Student: What surface does this minibinder cover on its target, an Aeromonas autotransporter?

Target: MKKILLPVCVIIGFLSPNLWAQDAFNYARGSVNWAYNKSDYFEGKGSDAKSYNGLSFDISKGFGTNFYGRGGMEFLSRNGGKDNATIANIGLGMFTSLRHGISLYSEAGLLGAGVEREFVKNVSKSANEKFAVDSSSERNIYGELGIHYRIGTVDLKSGYRYAHVIDDMHDIKIGADYNFNSKWALTADYTYRFWEPQQGSITSLGIKYTF

Starting binder: GRRERLLRFLRRRLRRRIRNDDPPEAAIADFVLFFLLGGPFKETKELFAELLPYLFRRFFREEFGQ

This is the structural model for those sequences.
């Protein structure tokens, strides 16, 4: 499965260029996140909450006829506790237009995930270590495939991202952007994540600027 | 080793670019290289926390100031 992602990305990239699709990959975005996590991975001493909140940021720049580079950061912290997950990615992708405002994209790159769990360690003379946080991190190749569909002032988005970081991470994404004009949009995104440290929904509301 | 020295160099250069108000593209490139070369994730988060306010200031100044 992992060995197939790169060839698929290359094949999709050769289908057809589209100027609108190129603009869809020329942006900067900031979002606020709210998430519900079913996983017991973060059950620690600081909080019993299953809800998380955070921020995400991403930037994309098109180059050539149908290529782009993308980078992003996602932060989620447990409400009332010190547990958190951070995900960072840098990748390259290709896009192609089909018909009637539909575009396909494929992307691959490097994704890093860092997870901090709040738990009780051996008691220390330092007060700072009384609420110690254990951390795990891993960095690995990721792949993403998805669809963009423009309907008037609205862009609809759907995508799937896979990476093995700490555990297999599967993100199923859907979203909508409302474009006020050629530069600014409001974004709403929903991700369902299957991943040992965080399994559940992430809702994001944000602002996007197109370069 | 060489990787650690390069990571320290990139971290220092990124911070200098932020202090000197250099073009944002250069700072982003240094951050991306730090991440790609395997920079520690804790330091990556710290550098991003420093980079983001700088990017906001530069972006809004350029779009709304002039």
């Amino acid at each position: 499965m992992k060995k197939i992602l790169l060839p698929v990305c290359v094949i999709i990239g050769f289908l057809s260029p589209n100027l609108w699709a190129q603009d869809a990959f020329n942006y900067a975005r900031g979002s606020v996140n709210w998430a519900y996590n079913k996983s017991d991975y973060f059950e620690g001493k600081g909080s019993d909450a299953k809800s998380y909140n955070g921020l995400s940021f991403d930037i994309s720049k098109g180059f050539g006829t149908n290529f782009y580079g993308r980078g992003g950061m996602e932060f989620l912290s447990r409400n009332g506790g010190k547990d958190n997950a951070t995900i960072a990615n840098i990748g390259l992708g290709m896009f192609t237009s089909l018909r009637h405002g539909i575009s396909l994209y494929s992307e691959a790159g490097l994704l890093g995930a860092g997870v901090e769990r709040e738990f009780v360690k051996n008691v220390s003379k330092s007060a700072n270590e009384k609420f110690a946080v254990d951390s795990s991190s891993e960095r690995n190749i990721y792949g993403e495939l998805g669809i963009h569909y423009r309907i008037g002032t609205v862009d609809l988005k759907s995508g799937y991202r896979y990476a093995h970081v700490i555990d297999d991470m599967h993100d199923i994404k859907i979203g909508a952007d409302y474009n006020f004009n050629s530069k600014w949009a409001l974004t709403a995104d929903y991700t369902y994540r299957f991943w040992e440290p965080q399994q559940g929904s992430i809702t994001s509301l944000g602002i996007k600027y197109t370069f | 080793g060489r990787r650690e020295r390069l990571l320290r160099f990139l971290r220092r250069r990124l911070r200098r670019r932020i202090r000197n108000d250099d073009p944002p593209e250069a700072a982003i490139a240094d951050f991306v290289l730090f991440f790609l070369l395997g920079g520690p994730f804790k330091e990556t988060k710290e550098l991003f926390a420093e980079l983001l306010p700088y990017l906001f200031r530069r972006f809004f100044r350029e779009e709304f100031g002039q």

Tutor: It lays two helices and their connecting loop across a largely hydrophobic face of beta strands. Every structure and outcome here is a computed prediction, not a measurement. Each round makes replacements in the incumbent, the best binder so far.

Student: Say whether K45R raises predicted binding.

Tutor: It doesn't; it lowers it sharply. Lys45, in binder helix 3, touches target Thr86 and forms a salt bridge with Glu116. Arginine keeps the charge, yet the variant has no reliable placement, so charge alone seems insufficient.

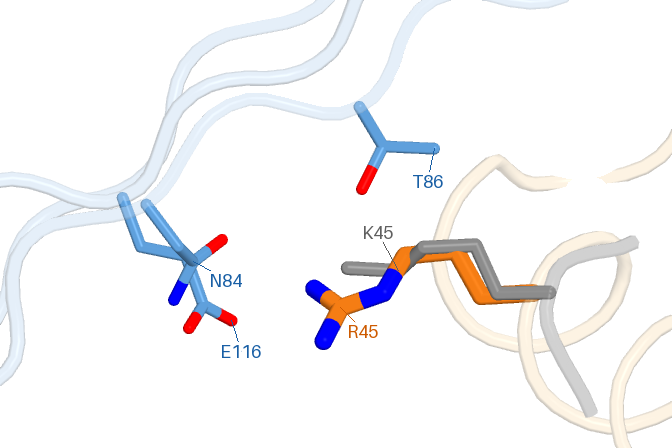
K45R, with the old side chain gray, the new orange, and target Asn84, Thr86 and Glu116 blue. Only one of the repeated predictions is pictured each time, with dashes for its possible hydrogen bonds; only those that persist from model to model count as bonds in the text.

Student: How would you categorise F41H?

Tutor: Strongly affinity-reducing, as modelled. Phe41, in binder helix 3, covers target Thr86, Ala88, Gly112, Ala113 and Gly114. With histidine, no convincing complex forms; its polar ring may be costly to bury there.

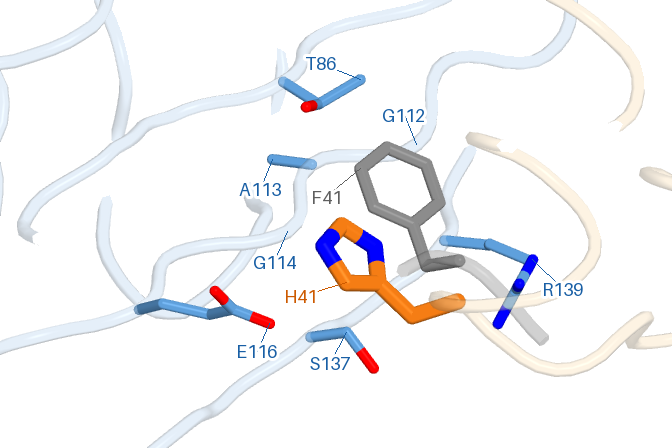
F41H beside target Thr86, Gly112, Ala113 and Gly114.

Student: Quick question: does F48Y/F59Y bind better?

Tutor: No, it is predicted to bind far worse. In binder helix 3, Phe48 meets target Phe57, Met73 and Phe75, while Phe59 meets target Trp184 and Tyr209. Docking becomes uncertain, and either added hydroxyl could be responsible.

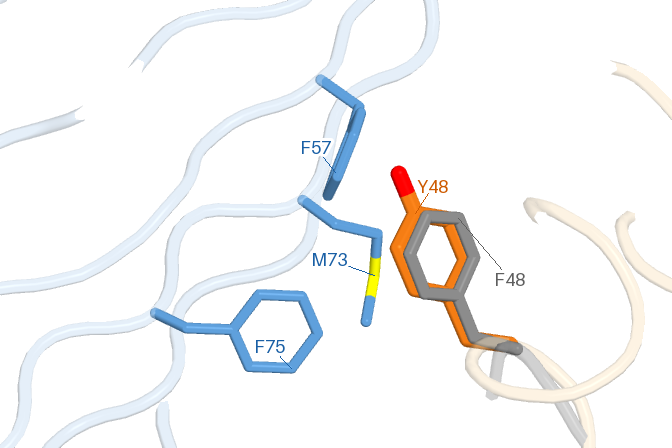
F48Y beside target Phe57, Met73 and Phe75.

Student: Does F41M raise predicted binding?

Tutor: It does, greatly, giving a new incumbent. Met41 keeps target Thr86 and Gly112 through Gly114, trading Ala88 for Ser137. Binder Phe35 gains target Leu111, and binder Gly38 makes a backbone hydrogen bond to target Arg139, although Lys45 loses its salt bridge. A flexible chain probably fits this shallow patch better than a ring.

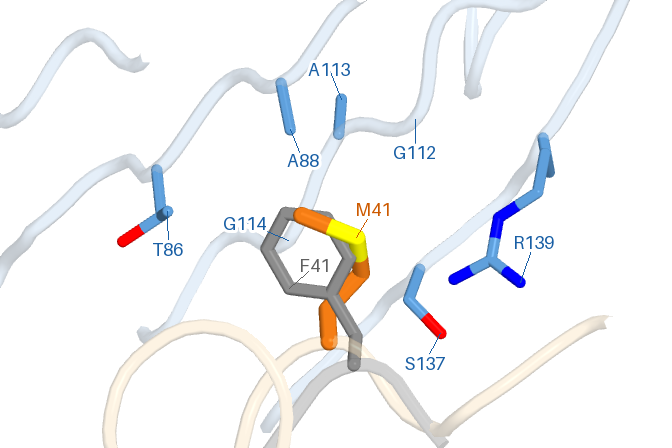
F41M beside target Thr86, Ala88, Gly112 through Gly114, and Ser137.

Student: Categorise P24A/T44V.

Tutor: Affinity-enhancing in the prediction, and both carry forward. Binder position 24, in helix 2, makes no lasting contact either way. In helix 3, Thr44 only grazes target Met73, whereas Val44 rests against it, though the Gly38 hydrogen bond disappears. Exchanging hydroxyl for methyl plausibly suits methionine, but neither replacement is tested alone.

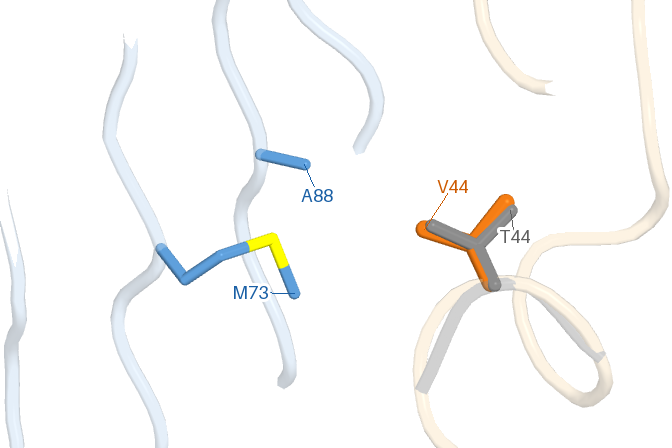
T44V beside target Met73 and Ala88.

Student: Does F31A/G38E make it bind better?

Tutor: No, predicted binding is much worse, with no settled arrangement. Binder Phe31, in helix 2, brushes target Met73, and loop Gly38 brushes target Arg139. Such light contacts explain little; losing the ring's bulk or glycine's flexibility may disturb the binder's shape.

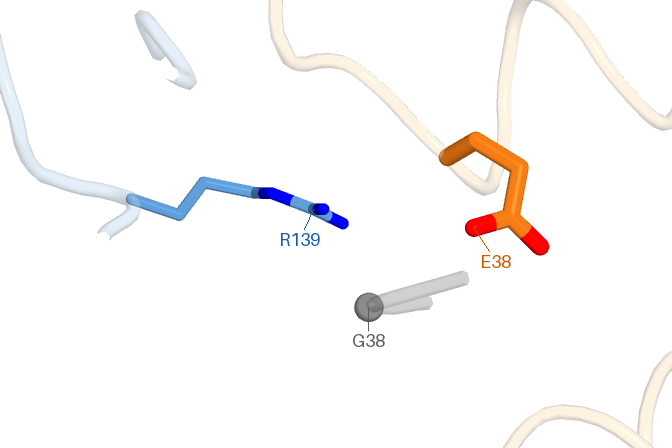
G38E beside target Arg139.

Student: Say whether G38R/L52D raises binding.

Tutor: It doesn't; computed binding falls steeply, and the placement is unreliable. Leu52, in binder helix 3, lies against target Phe57, where aspartate would bring charge to an oily surface. Arg38 might also repel target Arg139.

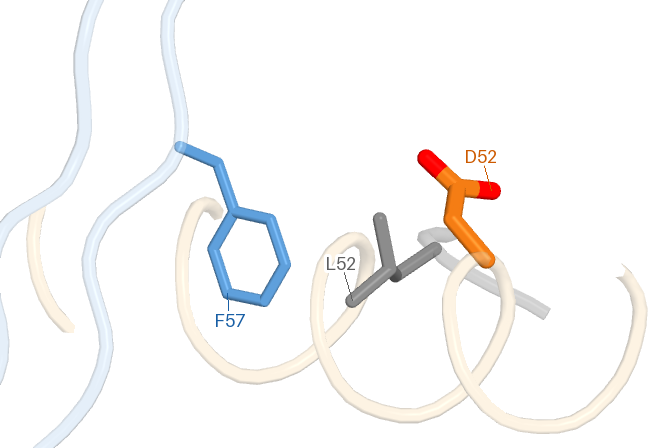
L52D beside target Phe57.

Student: Which category fits M41F?

Tutor: Strongly affinity-reducing, by prediction. Binder Met41 spans target Thr86, Gly112 through Gly114, and Ser137; restoring phenylalanine leaves no dependable complex. This supports the idea that the patch prefers a pliable chain.

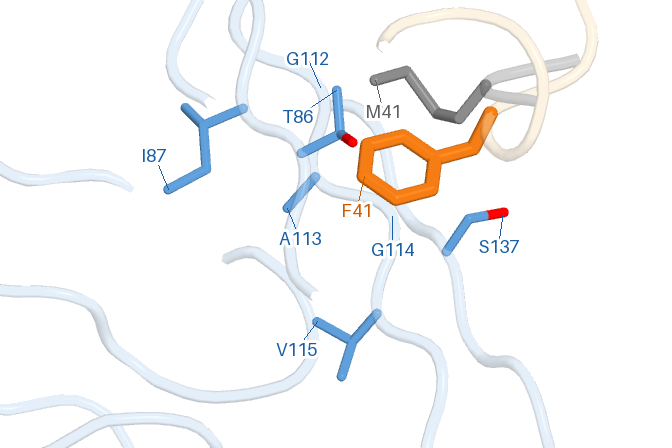
M41F beside target Thr86, Gly112 through Gly114, and Ser137.

Student: Is F35L/G38E a better binder?

Tutor: No, it is expected to be far worse. Phe35, in binder helix 2, covers target Ala88, Ile90, Leu110 through Gly112, and Arg139, which its backbone also hydrogen-bonds. The variant finds no clear seat. Leucine may cover too little, but G38E could equally be responsible.

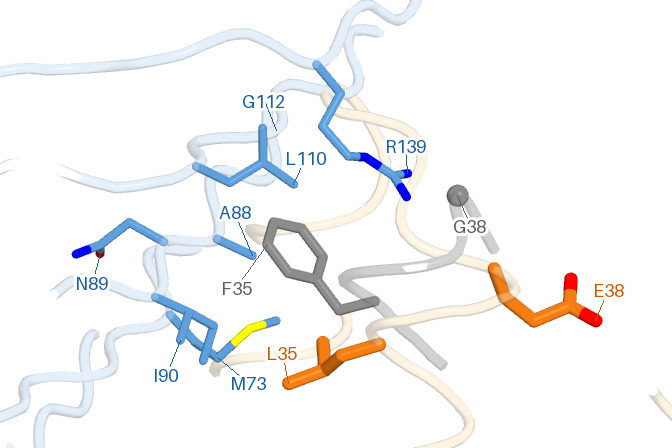
F35L/G38E beside target Ala88, Ile90, Leu110 and Arg139.

Student: Does L36V raise binding?

Tutor: It doesn't; predicted binding is about flat, so the incumbent stays. Leu36, in binder helix 2, leans on target Leu110, while the shorter valine just skims Ile90 and Leu110. Leucine's packing apparently contributes little.

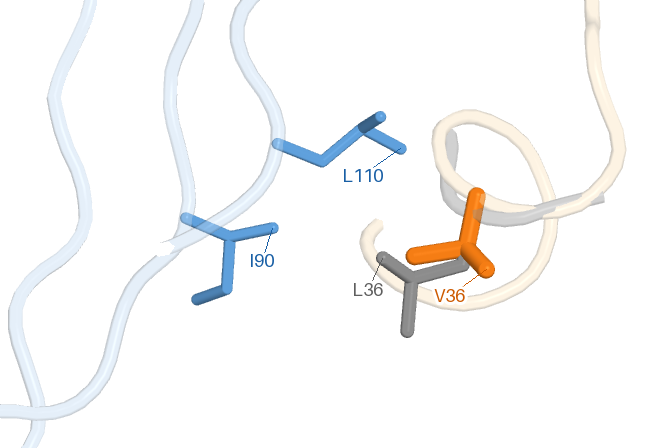
L36V beside target Ile90 and Leu110.

Student: Categorise M41F/K45Q.

Tutor: Heavily affinity-reducing, as computed, with no trustworthy docking. In the incumbent, Met41 covers the patch around target Ala113, and Lys45 now lies on target Phe75. M41F is already damaging alone, so glutamine's effect remains unknown.

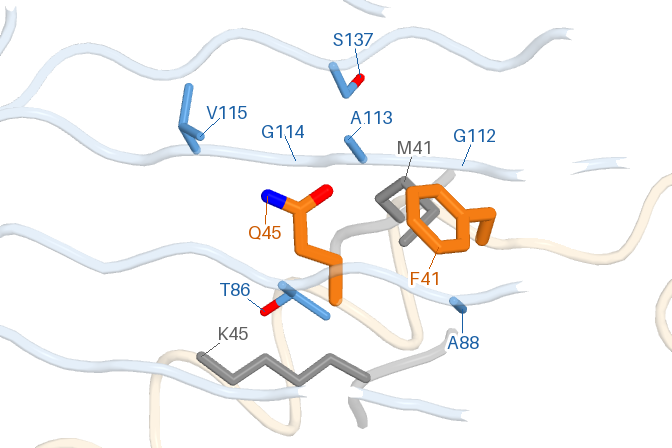
M41F/K45Q beside target Thr86, Gly112 through Gly114, and Ser137.

Student: Quick question: does F35M/E63D improve binding?

Tutor: No, modelled binding is far worse, and the complex is poorly defined. Methionine may not reproduce binder Phe35's broad contact around target Leu110. Glu63, in binder helix 3, touches and hydrogen-bonds target Tyr209, which the shorter aspartate might not reach. Their effects can't be separated.

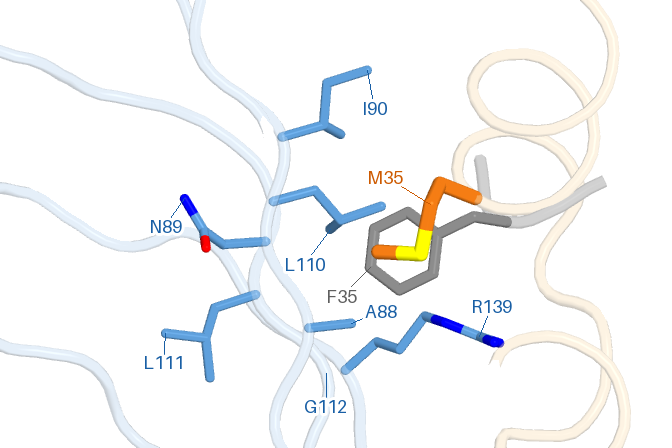
F35M beside target Ile90, Leu110, Leu111 and Arg139.

Student: Say whether L36Y/F56I raises predicted binding.

Tutor: It does, and this becomes the incumbent. Where Leu36 meets only target Leu110, Tyr36 packs against Ile90 and Leu110 and hydrogen-bonds to both backbones. Binder Phe31 gains target Ile90, while Met41 loses target Thr86. Position 56, in binder helix 3, has no persistent contact before or after, so tyrosine is the likelier contributor, though it isn't isolated.

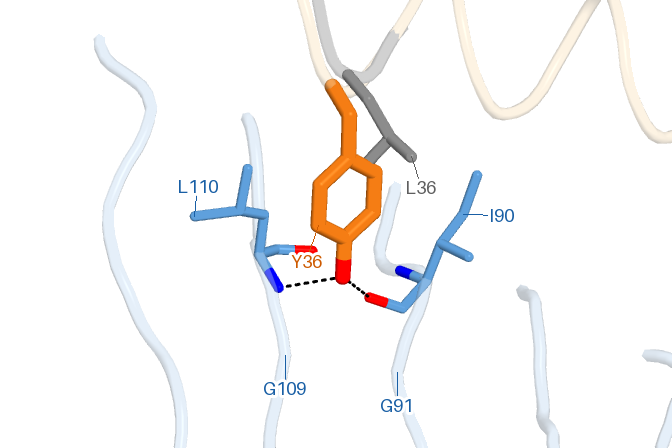
L36Y beside target Ile90, Gly91, Gly109 and Leu110.

Student: Where does M41Y/K45T fall?

Tutor: It is predicted to be strongly affinity-reducing, with no credible placement. Tyrosine puts a ring where binder Met41 fits target Gly112 through Gly114 and Ser137, probably repeating phenylalanine's difficulty. Threonine may also miss target Phe75, which Lys45 reaches.

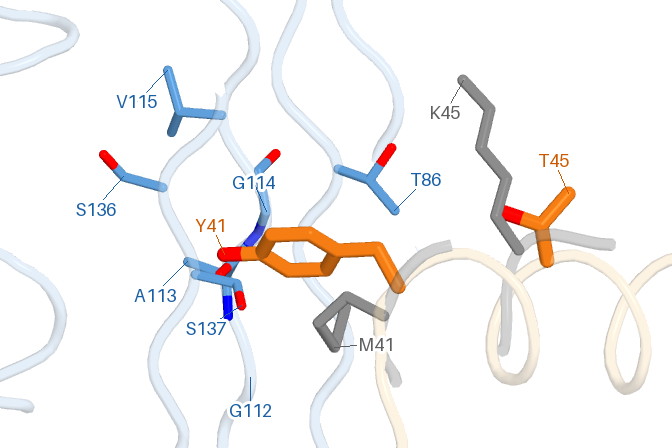
M41Y/K45T beside target Gly112 through Gly114 and Ser137.

Student: Does F31S/F59L bind better?

Tutor: No, much worse in the prediction. Binder Ser31 loses phenylalanine's contact with target Ile90. Leu59 keeps target Tyr209 but exchanges Trp184 for Phe211. Binder Tyr36 also loses its hydrogen bond to target Leu110, although Met41 regains target Thr86. Either missing ring could matter.

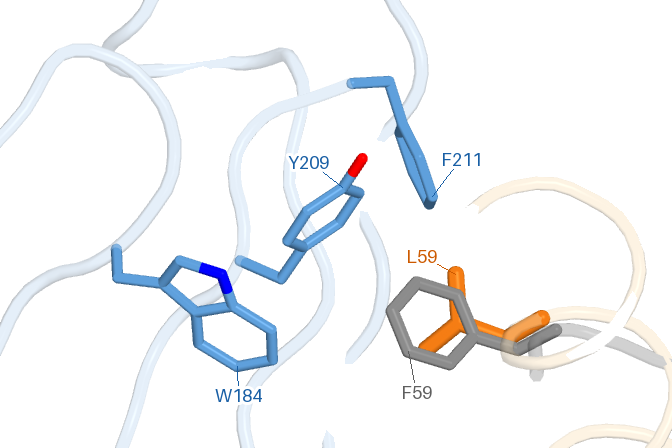
F59L beside target Trp184, Tyr209 and Phe211.

Student: Does K45Y/F48S raise binding?

Tutor: It doesn't; expected binding drops a long way. Binder Tyr45 keeps lysine's contact with target Phe75, but Ser48 retains only target Met73, losing Phe57 and Phe75. Binder Phe59 picks up target Phe211. The lost aromatic packing is the likelier cause, though both replacements come together.

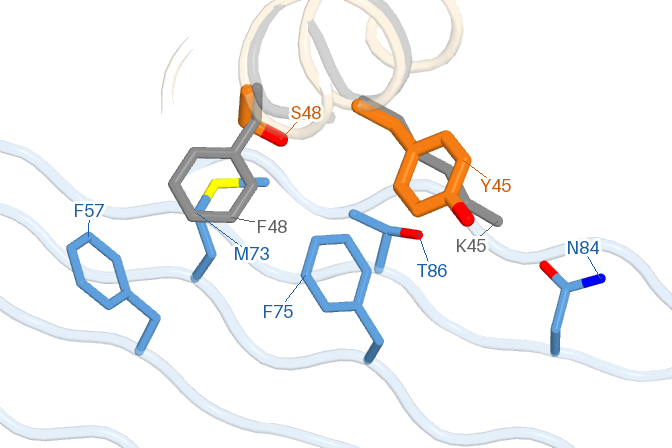
K45Y/F48S beside target Phe57, Met73 and Phe75.

Student: Which design ranks best overall?

Tutor: The one carrying P24A/L36Y/F41M/T44V/F56I. It has a confidently modelled interface and is predicted to bind far better than the start.

Its sequence: GRRERLLRFLRRRLRRRIRNDDPAEAAIADFVLFFYLGGPMKEVKELFAELLPYLIRRFFREEFGQ

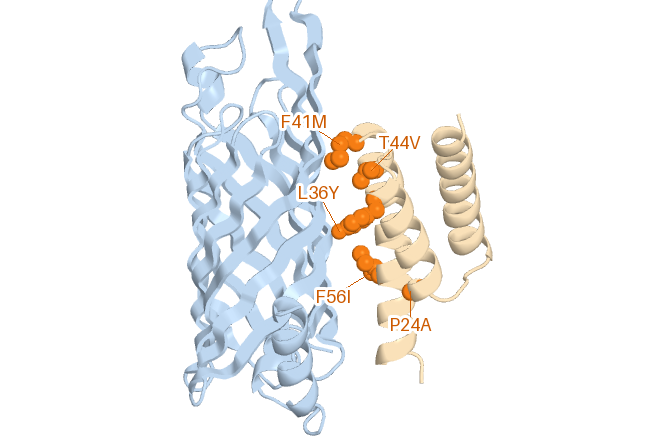
The final complex, with the target pale blue, the binder pale orange, and side chains differing from the start as orange spheres.

Student: What does this target want from a binder?

Tutor: The predictions favor broad hydrophobic coverage with a few hydrogen bonds. In binder helix 2, Phe31, Val32, Phe35 and Tyr36 gather around target Ile90, with tyrosine also bonding to the strand backbone. The backbones of binder Phe35 and Gly39 hold target Arg139.

In helix 3, the clearest preference is flexible methionine at 41, over target Gly112 through Gly114. Aromatic Phe48, aliphatic Leu52 and the long chain of Lys45 cover the target's Phe57, Met73 and Phe75 patch. Further along, binder Phe59 meets target Trp184 and Tyr209, and Glu63 hydrogen-bonds the latter.

The predictions disfavor rings at binder position 41 and, in the starting design, arginine at 45. They also argue against replacing the phenylalanines at 31, 35, 48 and 59, or placing charge at 38 or 52, although those warnings rest on paired replacements.